The starting design is a 64-residue minibinder of three helices, modelled with its first two lying along a helix of its target, a phasin family protein from Zavarzinia sp. Every structure and binding outcome here comes from computation, with nothing measured.

Target sequence: MTDTATETIKATTEQVKGKIDQALKAFEDAGSSSKETYEAFVSSFNITVKGFEGVSAETAAYTKKAVEDLVAVSKTVVGAKSLREVVDIQNDYTKAAFDNFLAFTNKIGEMTVQFTQEAVEPVSRQLGTVFKKFAQPVA

Starting binder: SKSPAEEALESLEEFAEEPVENPGKHIGEFARKHKAFHVALYKKLLEKFPDDPLYEEVKRIVEN

Co-folded model of the target and the binder:
Amino acid sequence: MTDTATETIKATTEQVKGKIDQALKAFEDAGSSSKETYEAFVSSFNITVKGFEGVSAETAAYTKKAVEDLVAVSKTVVGAKSLREVVDIQNDYTKAAFDNFLAFTNKIGEMTVQFTQEAVEPVSRQLGTVFKKFAQPVA
Amino acid sequence: SKSPAEEALESLEEFAEEPVENPGKHIGEFARKHKAFHVALYKKLLEKFPDDPLYEEVKRIVEN
Repeated sequence: MTDTATETIKATTEQVKGKIDQALKAFEDAGSSSKETYEAFVSSFNITVKGFEGVSAETAAYTKKAVEDLVAVSKTVVGAKSLREVVDIQNDYTKAAFDNFLAFTNKIGEMTVQFTQEAVEPVSRQLGTVFKKFAQPVA
Repeated sequence: SKSPAEEALESLEEFAEEPVENPGKHIGEFARKHKAFHVALYKKLLEKFPDDPLYEEVKRIVEN
């Protein structure tokens, strides 16, 4: 498992490097603003990578809390003195677990919207700069 | 001595202290331990309430 994960990371890294080189060449072939445009896309990719790292960390934190909460409920259920009490405890847990899942989902959604908006900004700004250059007469 | 349900609970408690390296794998490992706990718990409850309608649910869990 660890060796397979390491090989996957290496292969993915080489693919990303190859795609970056291809994009750079295409931008250099395309025209006069290609370096600034390439840098805008690199900035966008970096923001996107950071966004996914945050989502991954939040998901791990949610998973750990969910496991901890379920263990706590299991301790309470072991001490139950009737079958009705077991059902009541598990029903209350289910309601709380569903609320926590919704909160987690909302948090991920907010993070995704936020980093998507941030990732678009450098490219959007660069496209505006390029448009101004081509829309203005040479002085 | 400890009942099988209490032993399974201790296993769950020990697992809960482990860091989450891969959420999907972590959830899968926990689910297997939690199923073992539920089977042990329901068997304990069936000793106290032998005609309980939950018997069919315990049977399904054990057979899966």

The binder's second helix lines up Pro23, His26, Ile27, Phe30, His34, Phe37 and Leu41 against the target from Thr59 to Val78. Its first helix adds Leu9 and Glu13, the latter forming a salt bridge with target Lys75. In the loops, binder Val20 rests near target Ala60, while binder Phe49, Asp52 and Leu54 gather around target Ser82 and Leu83. Each round mutates the baseline, meaning the best binder so far.

Problem: Does the p.Asp52Trp variant show enhanced predicted affinity over the baseline?

Solution: No, diminished. Binder Asp52 sits in a loop against target Leu83, and with tryptophan there the complex cannot be placed reliably. A large ring may seem a natural partner for leucine, but this loop may prefer a small polar residue.

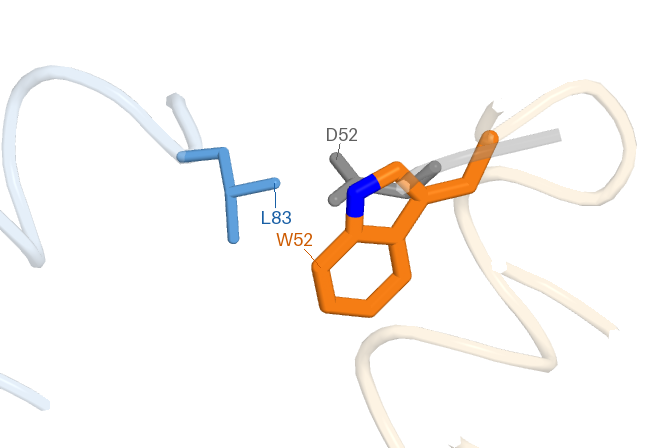
p.Asp52Trp overlaid on the baseline pose beside target Leu83, with the old side chain gray, the new one orange and target residues blue. These views use one predicted model apiece and draw its polar contacts as dashes; the discussion ignores those that don't recur across predictions.

Problem: Hypothetically, would p.Phe30Trp make binding worse or better?

Solution: Worse, by prediction. Phe30, on the binder's second helix, nestles against target Val67, Leu70 and Val71. Tryptophan yields no dependable binding arrangement, perhaps because its double ring is too bulky for this hydrophobic patch.

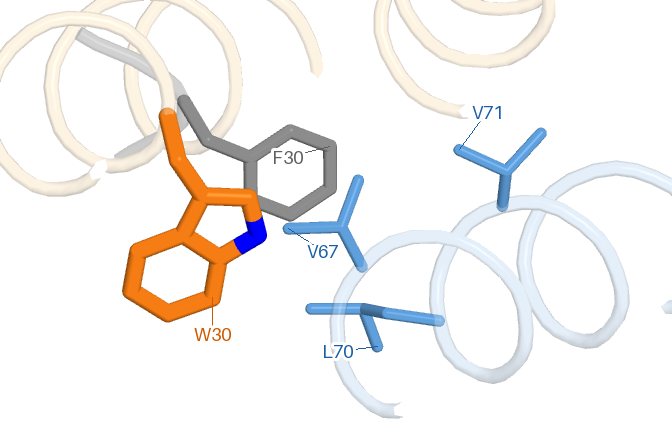
p.Phe30Trp overlaid on the baseline pose, with target Val67, Leu70 and Val71.

Problem: Is the p.Phe30His variant predicted to be the better binder?

Solution: No, predicted worse. Histidine offers the same patch a smaller, more polar ring, and the binder's placement is again uncertain. Both replacements change the ring's shape and add nitrogen, suggesting that plain phenylalanine suits this spot.

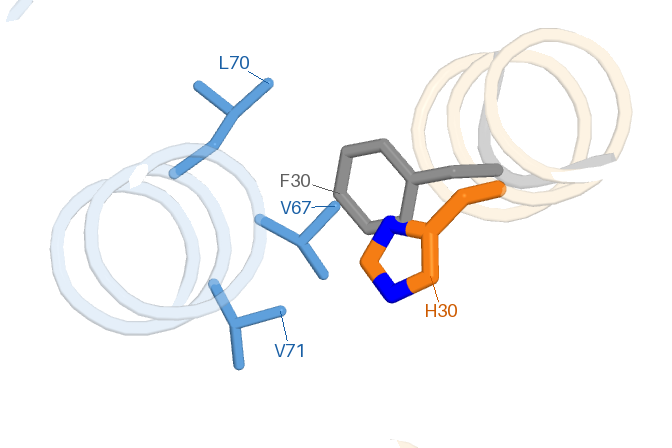
p.Phe30His overlaid on the baseline pose, with target Val67, Leu70 and Val71.

Problem: If we make p.Lys43Arg/p.Lys59Leu, do we lose predicted affinity?

Solution: No, we gain it, and the pair enters the baseline. These positions, on the binder's second and third helices, make no lasting target contact before or after, so contacts do not explain the gain. The binder's own fold might benefit, but neither mutation can be credited alone.

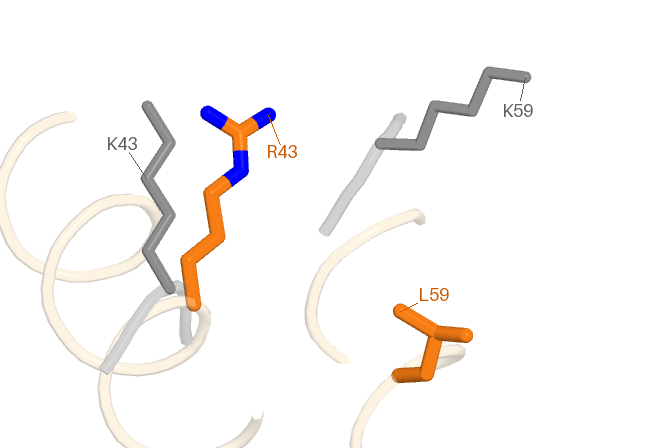
p.Lys43Arg/p.Lys59Leu, with no target residue close enough to draw.

Problem: Should I worry that p.Phe49Ile might wreck binding?

Solution: Yes, binding is predicted to worsen sharply. Binder Phe49 lies against target Lys81, Ser82 and Leu83, where a loop leads into a helix. The isoleucine variant has no trustworthy placement; a branched side chain probably cannot cover this turn as a flat ring does.

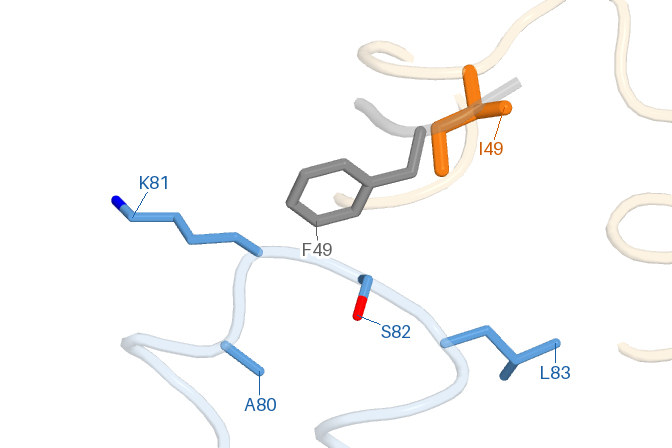
p.Phe49Ile beside target Ala80, Lys81, Ser82 and Leu83.

Problem: Would p.Leu54Phe be expected to mature affinity?

Solution: No, it greatly erodes predicted affinity. Binder Leu54 reaches from its loop to target Leu83 and Arg84, whereas phenylalanine leaves the binding mode unresolved. Both side chains are hydrophobic, so size or shape is the likelier issue.

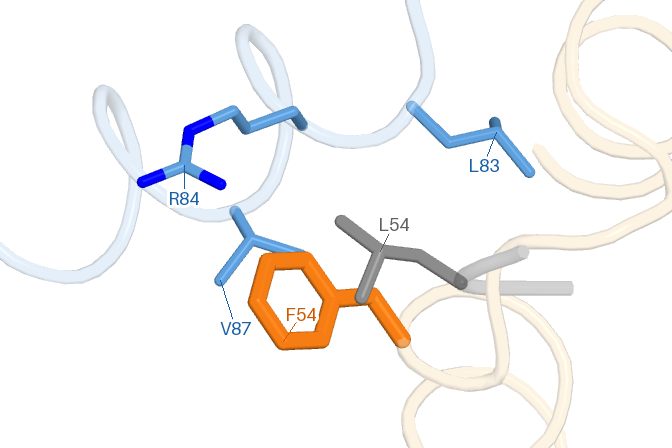
p.Leu54Phe overlaid on the baseline pose, with target Leu83, Arg84 and Val87.

Problem: Does p.Pro23Arg enhance modelled affinity over the baseline?

Solution: No, it is much diminished. Pro23, at the start of the binder's second helix, touches target Thr59. Arginine gives no convincing complex, possibly because a long, charged, flexible residue replaces a compact one that constrains the backbone.

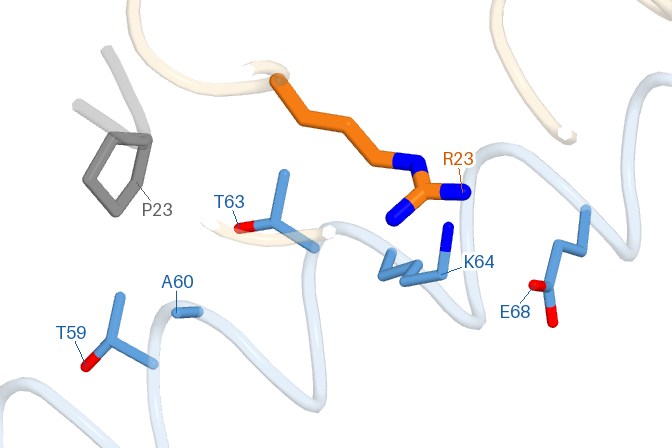
p.Pro23Arg overlaid on the baseline pose, near target Thr59, Thr63 and Lys64.

Problem: Would p.Glu17Asp make this a worse binder or a better one?

Solution: Neither, by prediction, so the baseline stands. Both acids only graze target Lys64 from the binder's first helix, and shortening the side chain while keeping its charge apparently changes little.

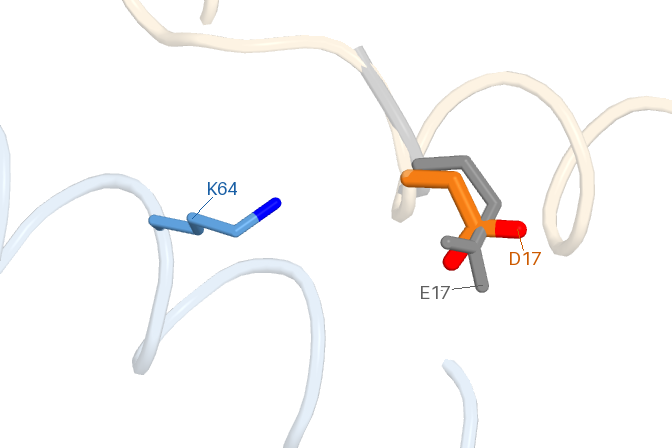
p.Glu17Asp beside target Lys64.

Problem: Is p.Glu18Tyr predicted to give the better binder here?

Solution: No, predicted far worse. Binder Glu18 hydrogen-bonds to target Lys64 through its backbone, and the tyrosine variant cannot be positioned with confidence. Tyrosine has the same backbone atoms, so that contact alone does not explain the loss.

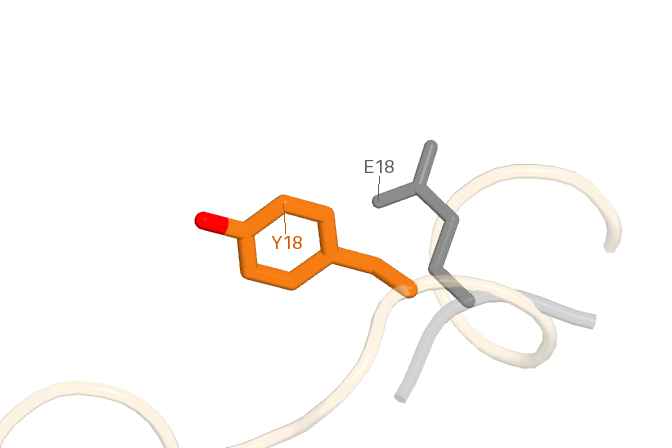
p.Glu18Tyr, with no target residue within drawing range.

Problem: If we make p.Phe37Tyr, does computed affinity fall?

Solution: No, it rises greatly, and this becomes the baseline. Phe37, on the binder's second helix, touches target Ser74 and Val78; tyrosine instead lies against Leu70 and Ser74 and hydrogen-bonds to the serine. A ring with a hydroxyl plausibly suits this partly oily, partly polar surface.

The whole binder also shifts. Its Phe15 and Ala16 now meet target Thr63 and Val67, respectively, and its Glu17 forms a salt bridge with target Lys64, while its Leu9 and Glu13 let go of target Lys75. The gain may owe much to this new seating.

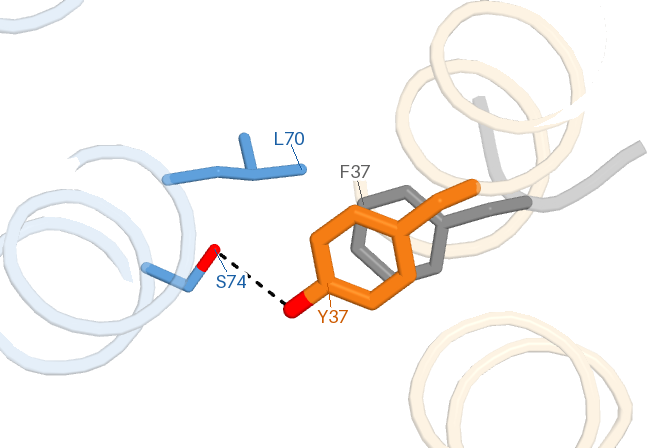
p.Phe37Tyr beside target Leu70 and Ser74, with the old binder overlaid on the new pose.

Problem: I'm worried p.His34Leu might wreck binding. Should I be?

Solution: No, it is predicted to enhance binding, and it joins the baseline. Binder His34, on the second helix, hydrogen-bonds to target Tyr93; leucine trades that for contact with target Leu70. Binder Leu9 also gains target Leu70 and Val71, and binder Leu12 gains target Val67. This hydrophobic cluster seems to outweigh the lost hydrogen bonds, including the one from binder Tyr37 to target Ser74.

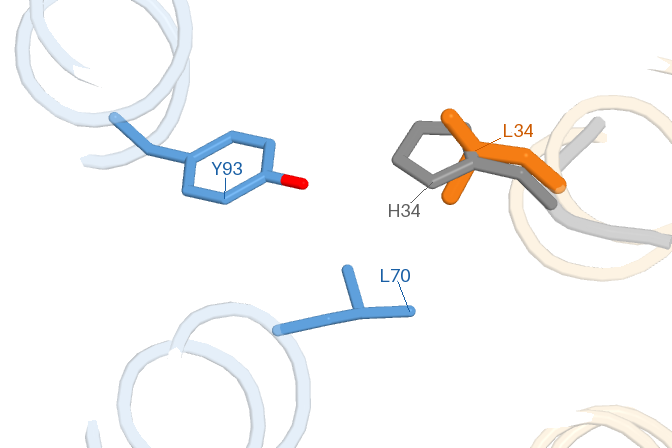
p.His34Leu with target Leu70 and Tyr93.

Problem: Would p.Ser11Asp count as affinity-maturing in the prediction?

Solution: No, predicted affinity stays flat, and the mutation is not kept. Neither side chain steadily engages the target from the first helix. Binder Phe30 loses touch with target Val67 at no evident cost.

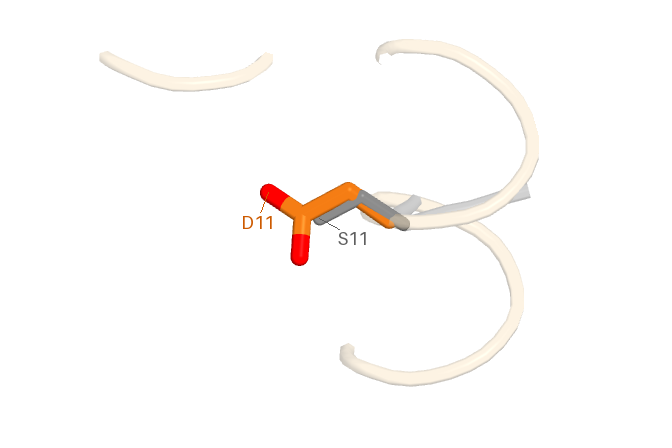
p.Ser11Asp, with no target residue near enough to show.

Problem: Does p.Asp52Trp enhance predicted affinity on the current baseline?

Solution: No, it is greatly diminished. Binder Asp52 now both touches target Leu83 and hydrogen-bonds to its backbone; tryptophan keeps only the touch. Binder Leu54 loses target Leu83 and Arg84, and binder His38 loses its hydrogen bond to target Gln90. Hydrogen bonds gained from binder Tyr37 to target Ser74 and from binder Lys48 to the backbone of target Ala80 do not compensate. As in the first round, bulk probably disturbs this loop.

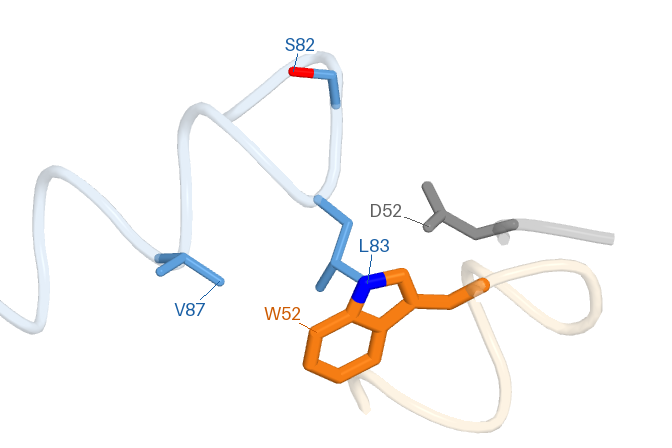
p.Asp52Trp with target Ser82, Leu83 and Val87.

Problem: Hypothetically, would p.Glu7Ala leave binding worse or better?

Solution: Neither, as modelled, and the baseline stays. This first-helix position has no persistent target contact with either residue, so its charge appears dispensable. Binder Phe30 again slips off target Val67.

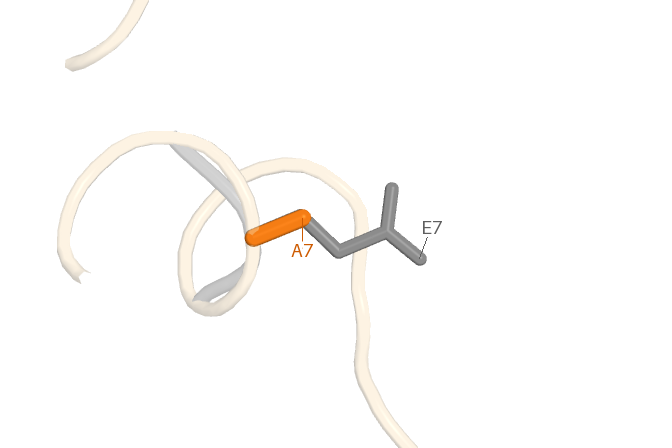
p.Glu7Ala, with the old binder overlaid on the new pose and no target residue in range.

Problem: Is the p.Glu6Asp variant predicted to bind better?

Solution: No, predicted comparable, so it is not carried forward. One acid replaces another on the binder's first helix, and neither holds on to the target.

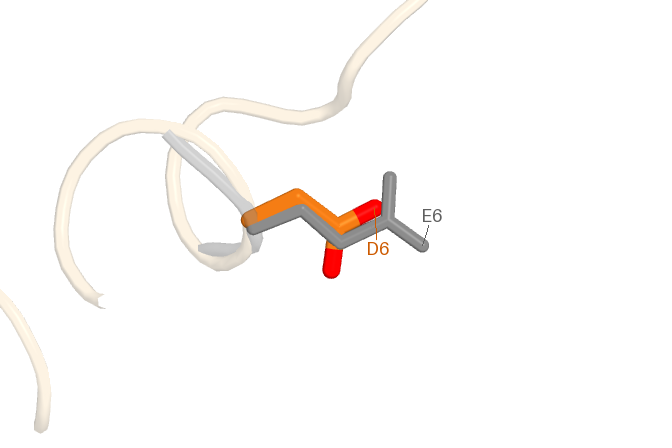
p.Glu6Asp, with no target residue close enough to draw.

Problem: If we make p.Ile27Val, do we lose modelled affinity?

Solution: No, it holds about level, and the baseline is unchanged. Ile27, on the binder's second helix, contacts target Thr59, Tyr62 and Phe104, while the shorter valine reaches only Phe104. Binder His26 also loses its hydrogen bond to target Thr63, suggesting that this region has some contacts to spare.

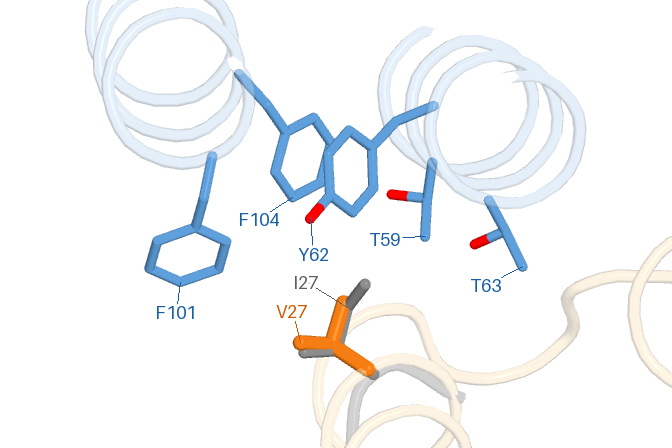
p.Ile27Val among target Thr59, Tyr62, Thr63, Phe101 and Phe104.

Problem: Is there reason to fear that p.Leu9Phe might spoil binding?

Solution: Yes, binding is predicted to worsen greatly. Binder Leu9 fits against target Leu70 and Val71, but phenylalanine retains only Val71. Binder Leu12 and Glu13 lose target Val67 and Val71, respectively, as though the ring props the first helix away. Binder His26 loses its hydrogen bond to target Thr63, although binder Tyr37 regains its bond to target Ser74.

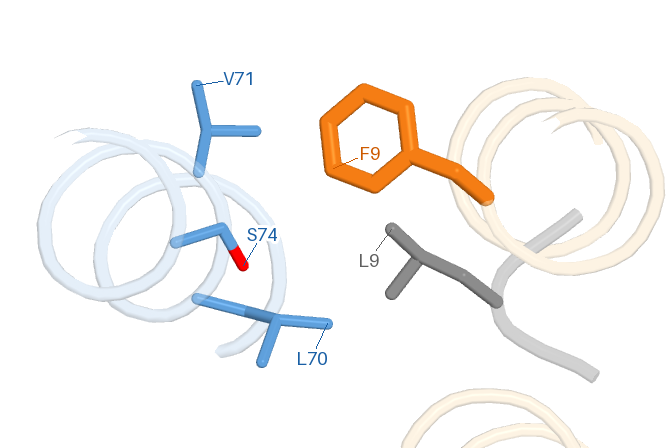
p.Leu9Phe with target Leu70, Val71 and Ser74.

Problem: Would p.Glu21Gly be expected to mature affinity?

Solution: No, computed affinity stays flat, and the baseline keeps Glu21. This binder loop residue leans on target Ala5, whereas glycine just brushes target Phe52 and Ser56. The hydrogen bond between binder His26 and target Thr63 disappears without an apparent penalty.

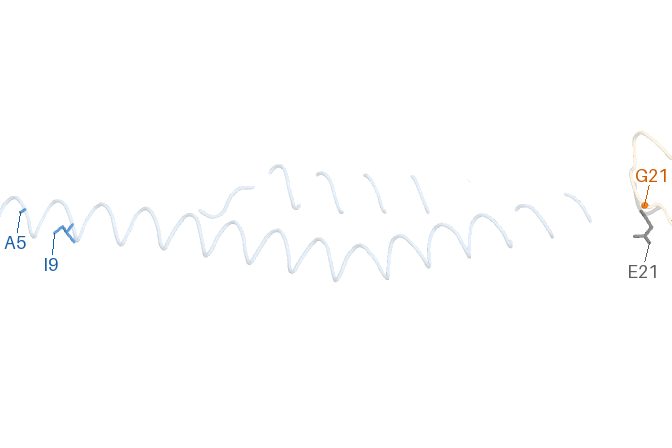
p.Glu21Gly with target Ala5 and Ile9.

Problem: Does the p.Val20Leu variant show enhanced predicted affinity over the baseline?

Solution: No, diminished. Both side chains reach from the binder's loop to target Ser56, Thr59 and Ala60. Target Val67 gains binder Glu13 and loses binder Phe30, a loss tolerated in earlier rounds, so the contacts offer no clear explanation.

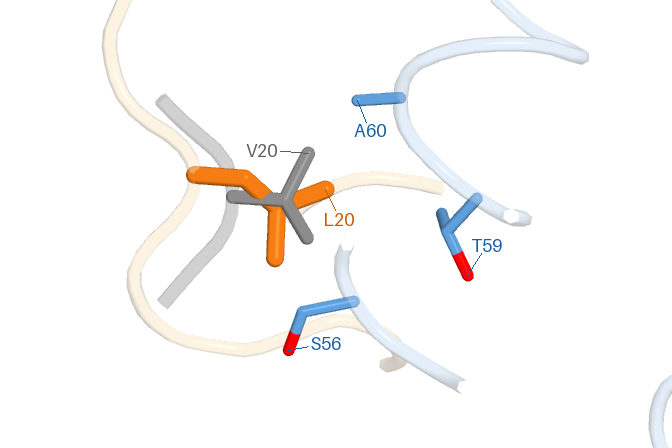
p.Val20Leu with target Ser56, Thr59 and Ala60.

The best design overall carries p.His34Leu/p.Phe37Tyr/p.Lys43Arg/p.Lys59Leu. It is predicted to bind far better than the starting design, with a confidently modelled interface.

Final binder: SKSPAEEALESLEEFAEEPVENPGKHIGEFARKLKAYHVALYRKLLEKFPDDPLYEEVLRIVEN

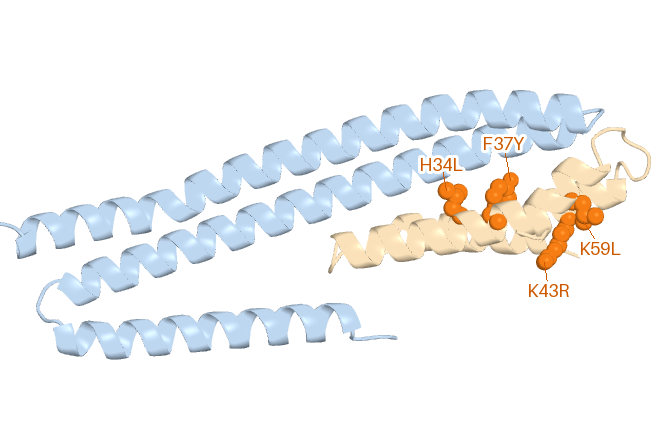
The final complex, with the target pale blue, the binder pale orange and side chains that differ from the start as orange spheres.

The predictions favor a closely fitted hydrophobic face along the target helix, especially around its Val67, Leu70 and Val71. On the binder, that means leucine at positions 9 and 34, phenylalanine at 30 and tyrosine at 37, supported by Leu12. Fit seems to matter more here than individual hydrogen bonds to target Thr63 or Ser74.

At one end of the interface, they favor the binder's compact Val20 and Pro23 near target Thr59, along with Glu18 in the nearby loop. At the other, around target Leu83, they favor the ring of binder Phe49, the small hydrogen-bonding Asp52 and the aliphatic Leu54. Binder Arg43 and Leu59 help as a pair for unclear reasons, while positions 6, 7, 11, 17, 21 and 27 tolerate the mutations tried.

Above all, the predictions argue against extra bulk at binder positions 9, 20, 23, 30, 52 and 54, and against trading its Phe30 or Phe49 for a smaller polar or branched side chain.